# Shaping an antibody against a Streptomyces cyclase

The target is a cyclase from Streptomyces, or possibly one domain of it.

Target sequence: MYVLRVEHSVPEYEAWKRAFDGDPLGRGAVGVRAYRVMRPVGDPGRVLIDLDFDDREPAERMLIRLRELWSRLPAATPPPDGELTEVMETGRY

The site is a largely helical surface with adjoining loops, and the binder is an antibody Fv.

Starting design: VH: QVQLVQSGAEVKKPGSSVKVSCKASGYTFTDYAMHWVRQAPGQGLEWMGEIDPETGNADYNQRFKGRVTITADESTSTAYMELSSLRSEDTAVYYCARDLQLLLRTLAIWGQGTLVTVSS VL: DIVMTQTPLSLSVTPGQPASISCRSSQSLLFWYGFHLLHWYLQKPGQSPQLLIYEATYRASGVPDRFSGSGSGTDFTLKISRVEAEDVGVYYCMQTLNRPSTFGQGTKLEIK

Numbering is sequential along each chain. Binder residues are marked heavy or light, and all others belong to the target. At the start, CDR-H3 and CDR-L1 cover hydrophobic L25, L66 and L69, CDR-H2 faces A29 and R61, and CDR-L3 meets G22 to P24.

All structures and outcomes here are computed predictions, untested by experiment. Each variant is built on the best design so far, the template, and compared with it.

## Heavy N57G, light G34Y and light H36N

Q: Is the variant with heavy N57G, light G34Y and light H36N predicted to bind more strongly?

A: Yes, it appears to bind far more strongly, and it becomes the template. Light Y34 rests against L73 and P74, where glycine made no lasting contact. Heavy G57 gives up a hydrogen bond to the G28 backbone, and light 36 stays off the target. Covering nonpolar surface plausibly helps, though no change is isolated.

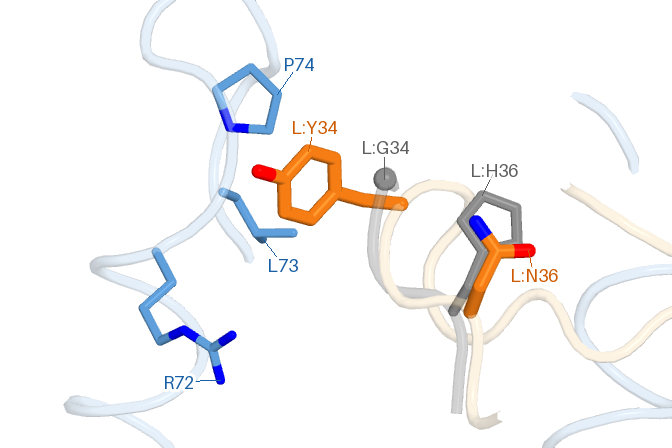
Light G34Y and H36N near R72, L73 and P74, with old side chains gray, new ones orange and target residues blue. These views use one predicted model apiece and draw its polar contacts as dashes; only those that persist from model to model count as bonds in the text.

## Light N98S

Q: What does light N98S do to the predicted strength of the complex?

A: It strengthens it, and the change is kept. Asparagine lay against G22, which serine only grazes, while heavy R105 gains a hydrogen bond to the L25 backbone. The local contacts do not explain the gain.

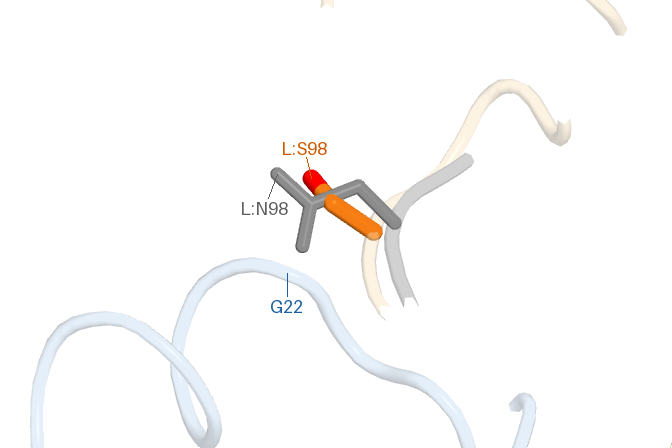
Light N98S beside target G22.

## Heavy L102V, light Y34G and light R99S

Q: If the binder carried heavy L102V, light Y34G and light R99S, would its modelled binding get stronger?

A: No, it would weaken instead, so the template stands. Light S99 keeps the backbone hydrogen bond with G22 but loses arginine's hold on D23. Light G34 largely uncovers L73 and P74, and heavy V102 no longer reaches V30. Any of these shortenings could contribute.

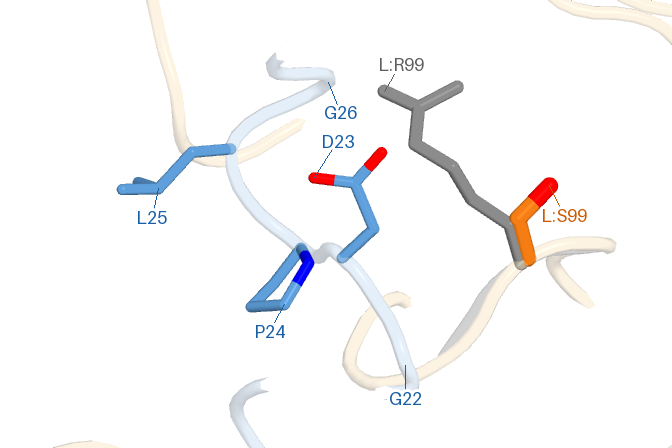
Light R99S beside target G22 to G26.

## Light Y58K

Q: Is the light Y58K variant predicted to bind more strongly?

A: No, it appears comparable and is set aside. Tyrosine only brushed R72, and lysine brings a like charge near it. Solvent may soften the repulsion at this edge.

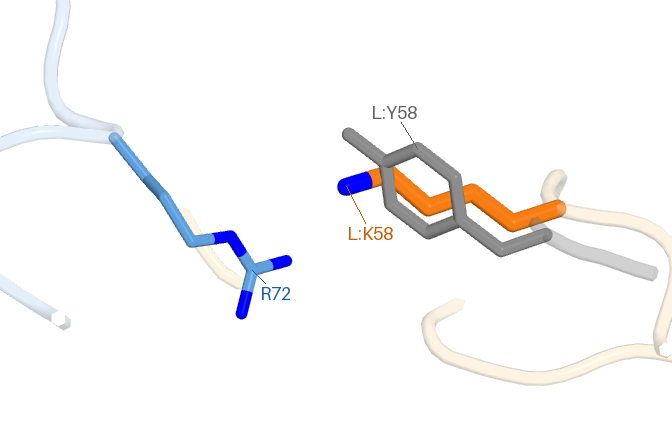
Light Y58K beside target R72.

## Heavy L102P and light W32L

Q: What do heavy L102P and light W32L do to the computed strength of the complex?

A: They strengthen it, and both carry forward. Yet light L32 loses tryptophan's close fit against L66, L69 and W70, and heavy P102 keeps R65 but leaves V30. Light Y33 picks up V10. The contacts explain little, though proline might stiffen CDR-H3 in a useful shape.

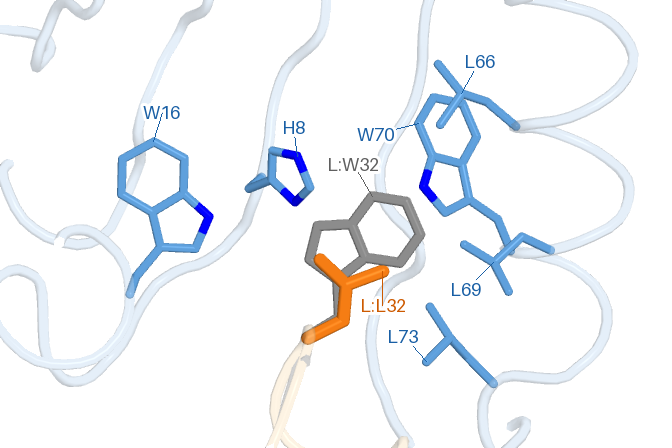
Light W32L among target H8, L66, L69, W70 and L73.

## Heavy D52L, A58Y and L104E

Q: If the binder carried heavy D52L, A58Y and L104E, would its predicted binding get stronger?

A: No, it would weaken, and the variant is dropped. Heavy L52 trades a salt bridge with R61 for contact with V30. Heavy E104 still meets L69 and adds a salt bridge with R72, while heavy 58 still only skims A29. Losing the R61 pairing, or placing a charge against nonpolar L69, may outweigh the new bridge.

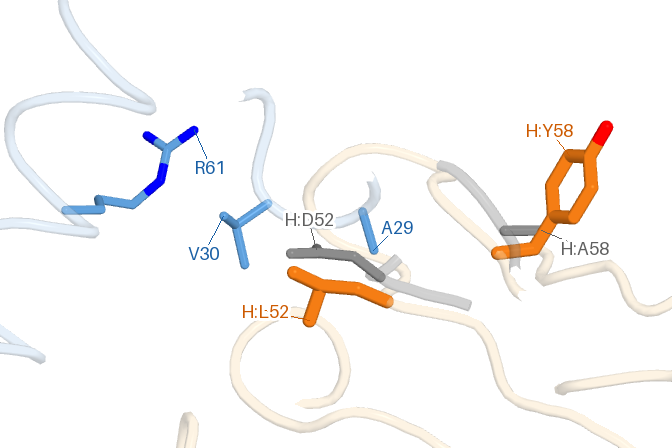
Heavy D52L and A58Y near target A29, V30 and R61.

## Heavy L103T and light Y33L

Q: Is the variant with heavy L103T and light Y33L predicted to bind more strongly?

A: No, it appears comparable, so the template stays. The smaller heavy T103 keeps R65 and L69 but loses L25 and L66. Light L33 retains P11 while giving up V10 and a hydrogen bond to the E12 backbone. Light L32 settles onto L69, perhaps compensating in part.

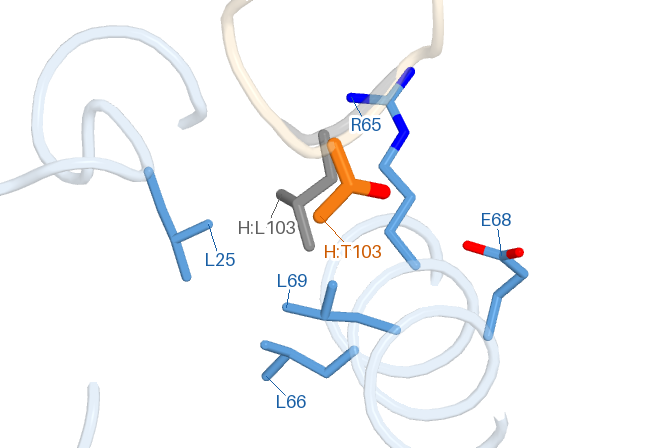
Heavy L103T among target L25, R65, L66 and L69.

## Light F31Y, Y34N and L97T

Q: What do light F31Y, Y34N and L97T do to the modelled strength of the complex?

A: Nothing notable, and none is kept. Light Y31 still covers P24 and L25, and light N34 still reaches L73 and P74, suggesting that a ring is optional at light 34. Light T97 loosens from A19, and light R99 loses a salt bridge with D23.

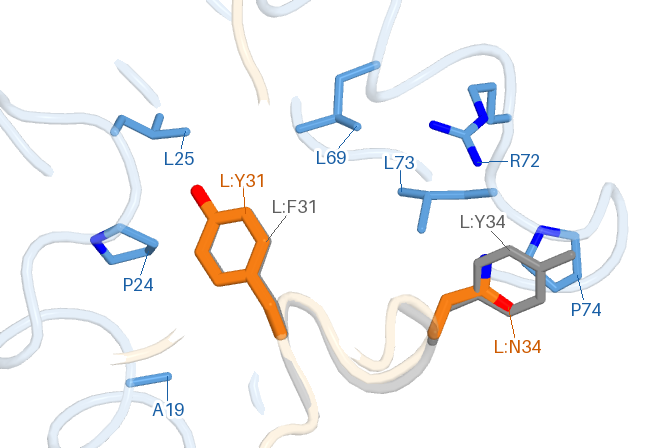
Light F31Y and Y34N near target P24, L25, L73 and P74.

## Light Y34N and S98H

Q: If the binder carried light Y34N and S98H, would its predicted binding get stronger?

A: No, it would stay about the same, and the template is unchanged. Asparagine again takes over tyrosine's contacts with L73 and P74, and histidine lies against G22 as serine does in this template. Similar coverage may explain the similar result.

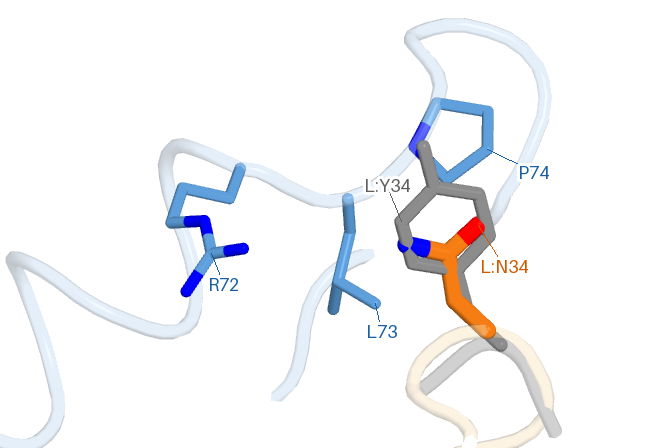
Light Y34N beside target R72, L73 and P74.

## Heavy T55I, heavy R105I and light L32Y

Q: Is the variant with heavy T55I, heavy R105I and light L32Y predicted to bind more strongly?

A: Yes, it appears to, and it becomes the template. Where leucine sat loosely, light Y32 fits against H8, L69, W70 and P80 and hydrogen-bonds to W70. A ring with a polar tip plausibly suits this partly polar patch.

Heavy I55 exchanges a hydrogen bond to the A29 backbone for contact with P58. Heavy I105 lets go of the P24 backbone, which light R99 now hydrogen-bonds instead. This variant alone cannot divide the credit.

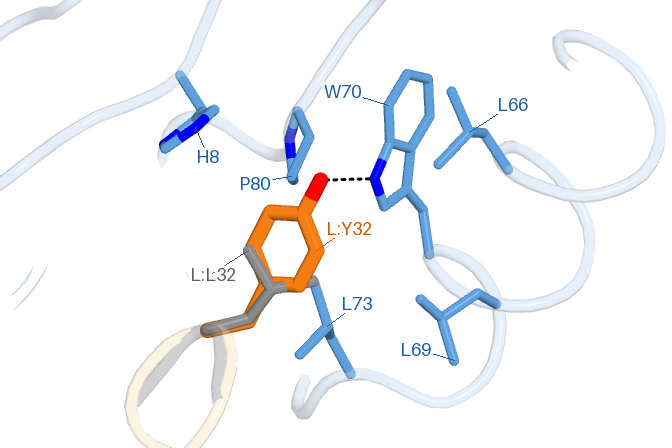
Light L32Y among target H8, L69, W70 and P80.

## Heavy G57N and light Y33G

Q: What do heavy G57N and light Y33G do to the computed strength of the complex?

A: Nothing notable, so neither is adopted. Heavy N57 regains the G28 backbone hydrogen bond and rests on A29. Light G33 loses tyrosine's contacts with P11, E12 and W16. The effects may cancel, or both may be small.

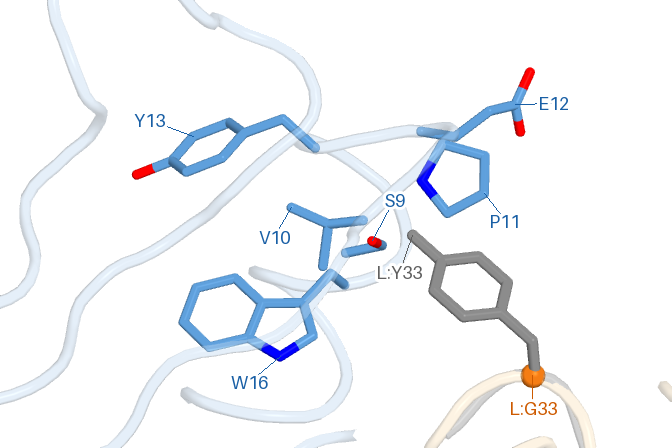
Light Y33G near target P11, E12 and W16.

## Light Y58K on the newer template

Q: If the binder now carried light Y58K, would its modelled binding get stronger?

A: No, it would again stay about the same, and tyrosine remains. A glancing contact with R72 once more becomes a meeting of like charges, while heavy Q101 gains a hydrogen bond to that arginine. Light 58 seems to contribute little.

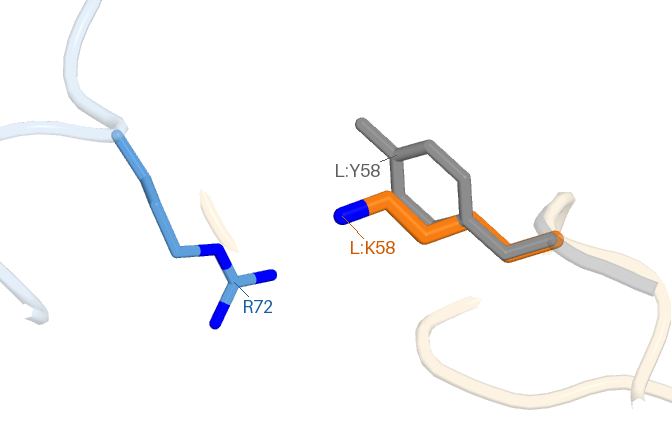
Light Y58K next to target R72.

## Heavy D31T, heavy D52G and light R99N

Q: Is the variant with heavy D31T, heavy D52G and light R99N predicted to bind more strongly?

A: No, it appears to bind more weakly and is discarded. Heavy 31 loses its backbone hydrogen bond to R65, and heavy 52 its salt bridge with R61. Light N99 keeps only the backbone bond with G22, whereas arginine also reached D23, P24 and G26. Heavy 52 and light 99 each figure in a second setback, suggesting that they matter, although neither changes alone.

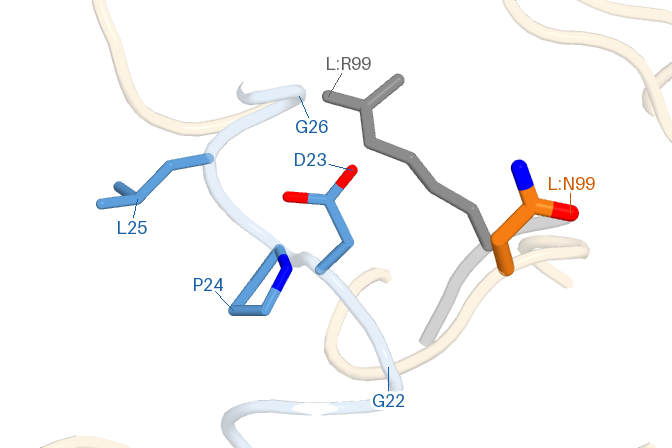
Light R99N beside target G22 to G26.

## Heavy I55V

Q: What does heavy I55V do to the predicted strength of the complex?

A: Nothing notable, and isoleucine stays. Valine is one carbon smaller but also beta-branched, and it meets the same V30 and P58.

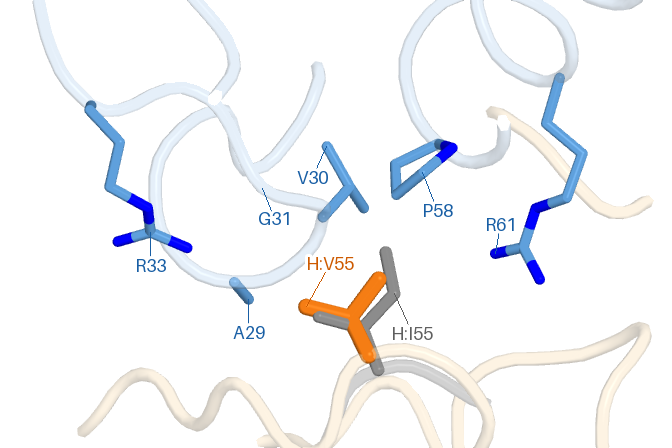
Heavy I55V near target V30, P58 and R61.

## Heavy G57Y and light F35M

Q: If the binder carried heavy G57Y and light F35M, would its computed binding get stronger?

A: No, it would weaken instead, so the template holds. Light M35 keeps L69 and L73 but loses R72, and light Y34 slips off L73. Heavy Y57 spreads over A29, G31 and R33, where glycine hardly reached the target. Flexible methionine may replace the flat ring poorly, or the bulky tyrosine may strain CDR-H2.

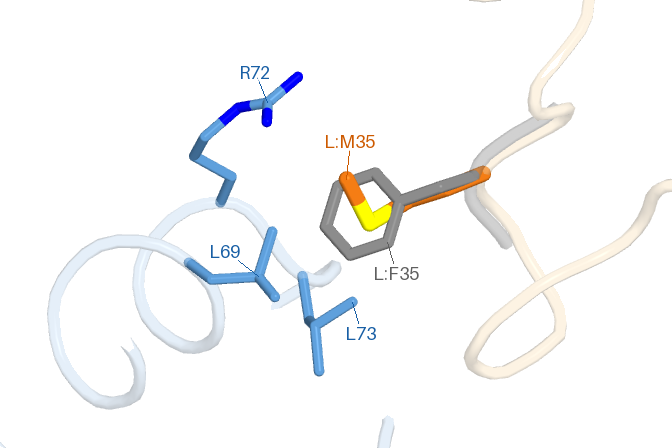
Light F35M beside target L69, R72 and L73.

## Heavy I55T

Q: Is the heavy I55T variant predicted to bind more strongly?

A: No, it appears comparable and is not kept. Threonine preserves the V30 and P58 contacts and restores the hydrogen bond to the A29 backbone. This reversal suggests that the earlier gain came from light L32Y, heavy R105I or both.

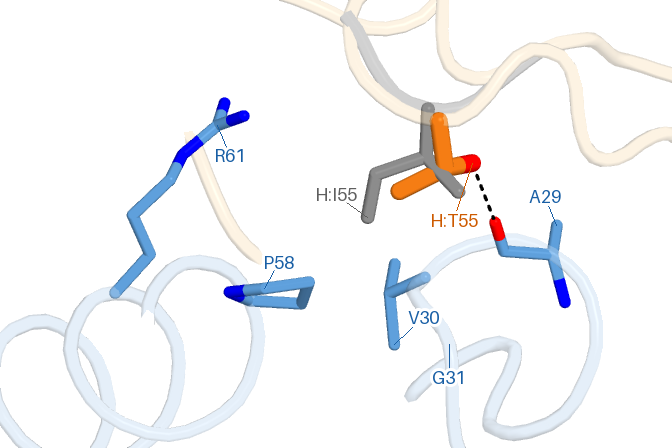
Heavy I55T near target A29, V30 and P58.

## What this target wants

The best design carries heavy T55I, G57 in place of N57, L102P and R105I, together with light W32Y, G34Y, H36N and N98S. It is predicted to bind far more strongly than the starting design.

Final design: VH: QVQLVQSGAEVKKPGSSVKVSCKASGYTFTDYAMHWVRQAPGQGLEWMGEIDPEIGGADYNQRFKGRVTITADESTSTAYMELSSLRSEDTAVYYCARDLQPLLITLAIWGQGTLVTVSS VL: DIVMTQTPLSLSVTPGQPASISCRSSQSLLFYYYFNLLHWYLQKPGQSPQLLIYEATYRASGVPDRFSGSGSGTDFTLKISRVEAEDVGVYYCMQTLSRPSTFGQGTKLEIK

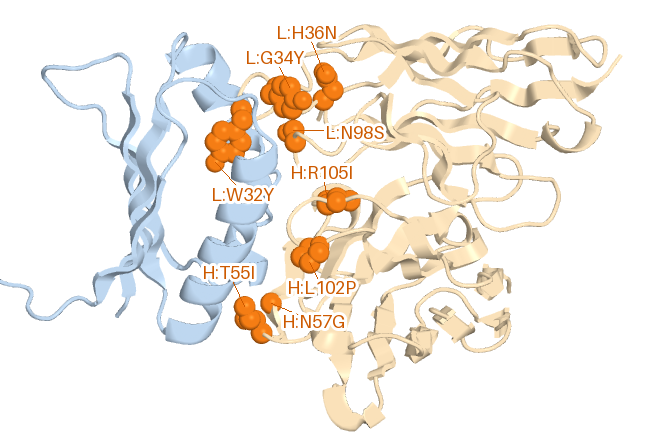
The final complex, with the target pale blue, the binder pale orange and side chains that differ from the start as orange spheres.

The predictions favor an aromatic CDR-L1 spread around target L69. Light F31 covers P24 and L25, light Y32 meets H8 and W70, and light F35 lies against R72 and L73. Light 34 seems to need a side chain reaching L73 and P74, and either tyrosine or asparagine serves. Heavy P102 and heavy L103 adjoin this patch at R65.

They also favor two polar anchors: an acid at heavy 52 facing R61, and a long arginine at light 99 along G22 to G26. Heavy 55 accepts isoleucine, valine or threonine.

The changes to avoid, all inferred from combined variants, are removing either anchor, returning light 34 to glycine, and pairing a bulky heavy 57 with loss of the light 35 ring.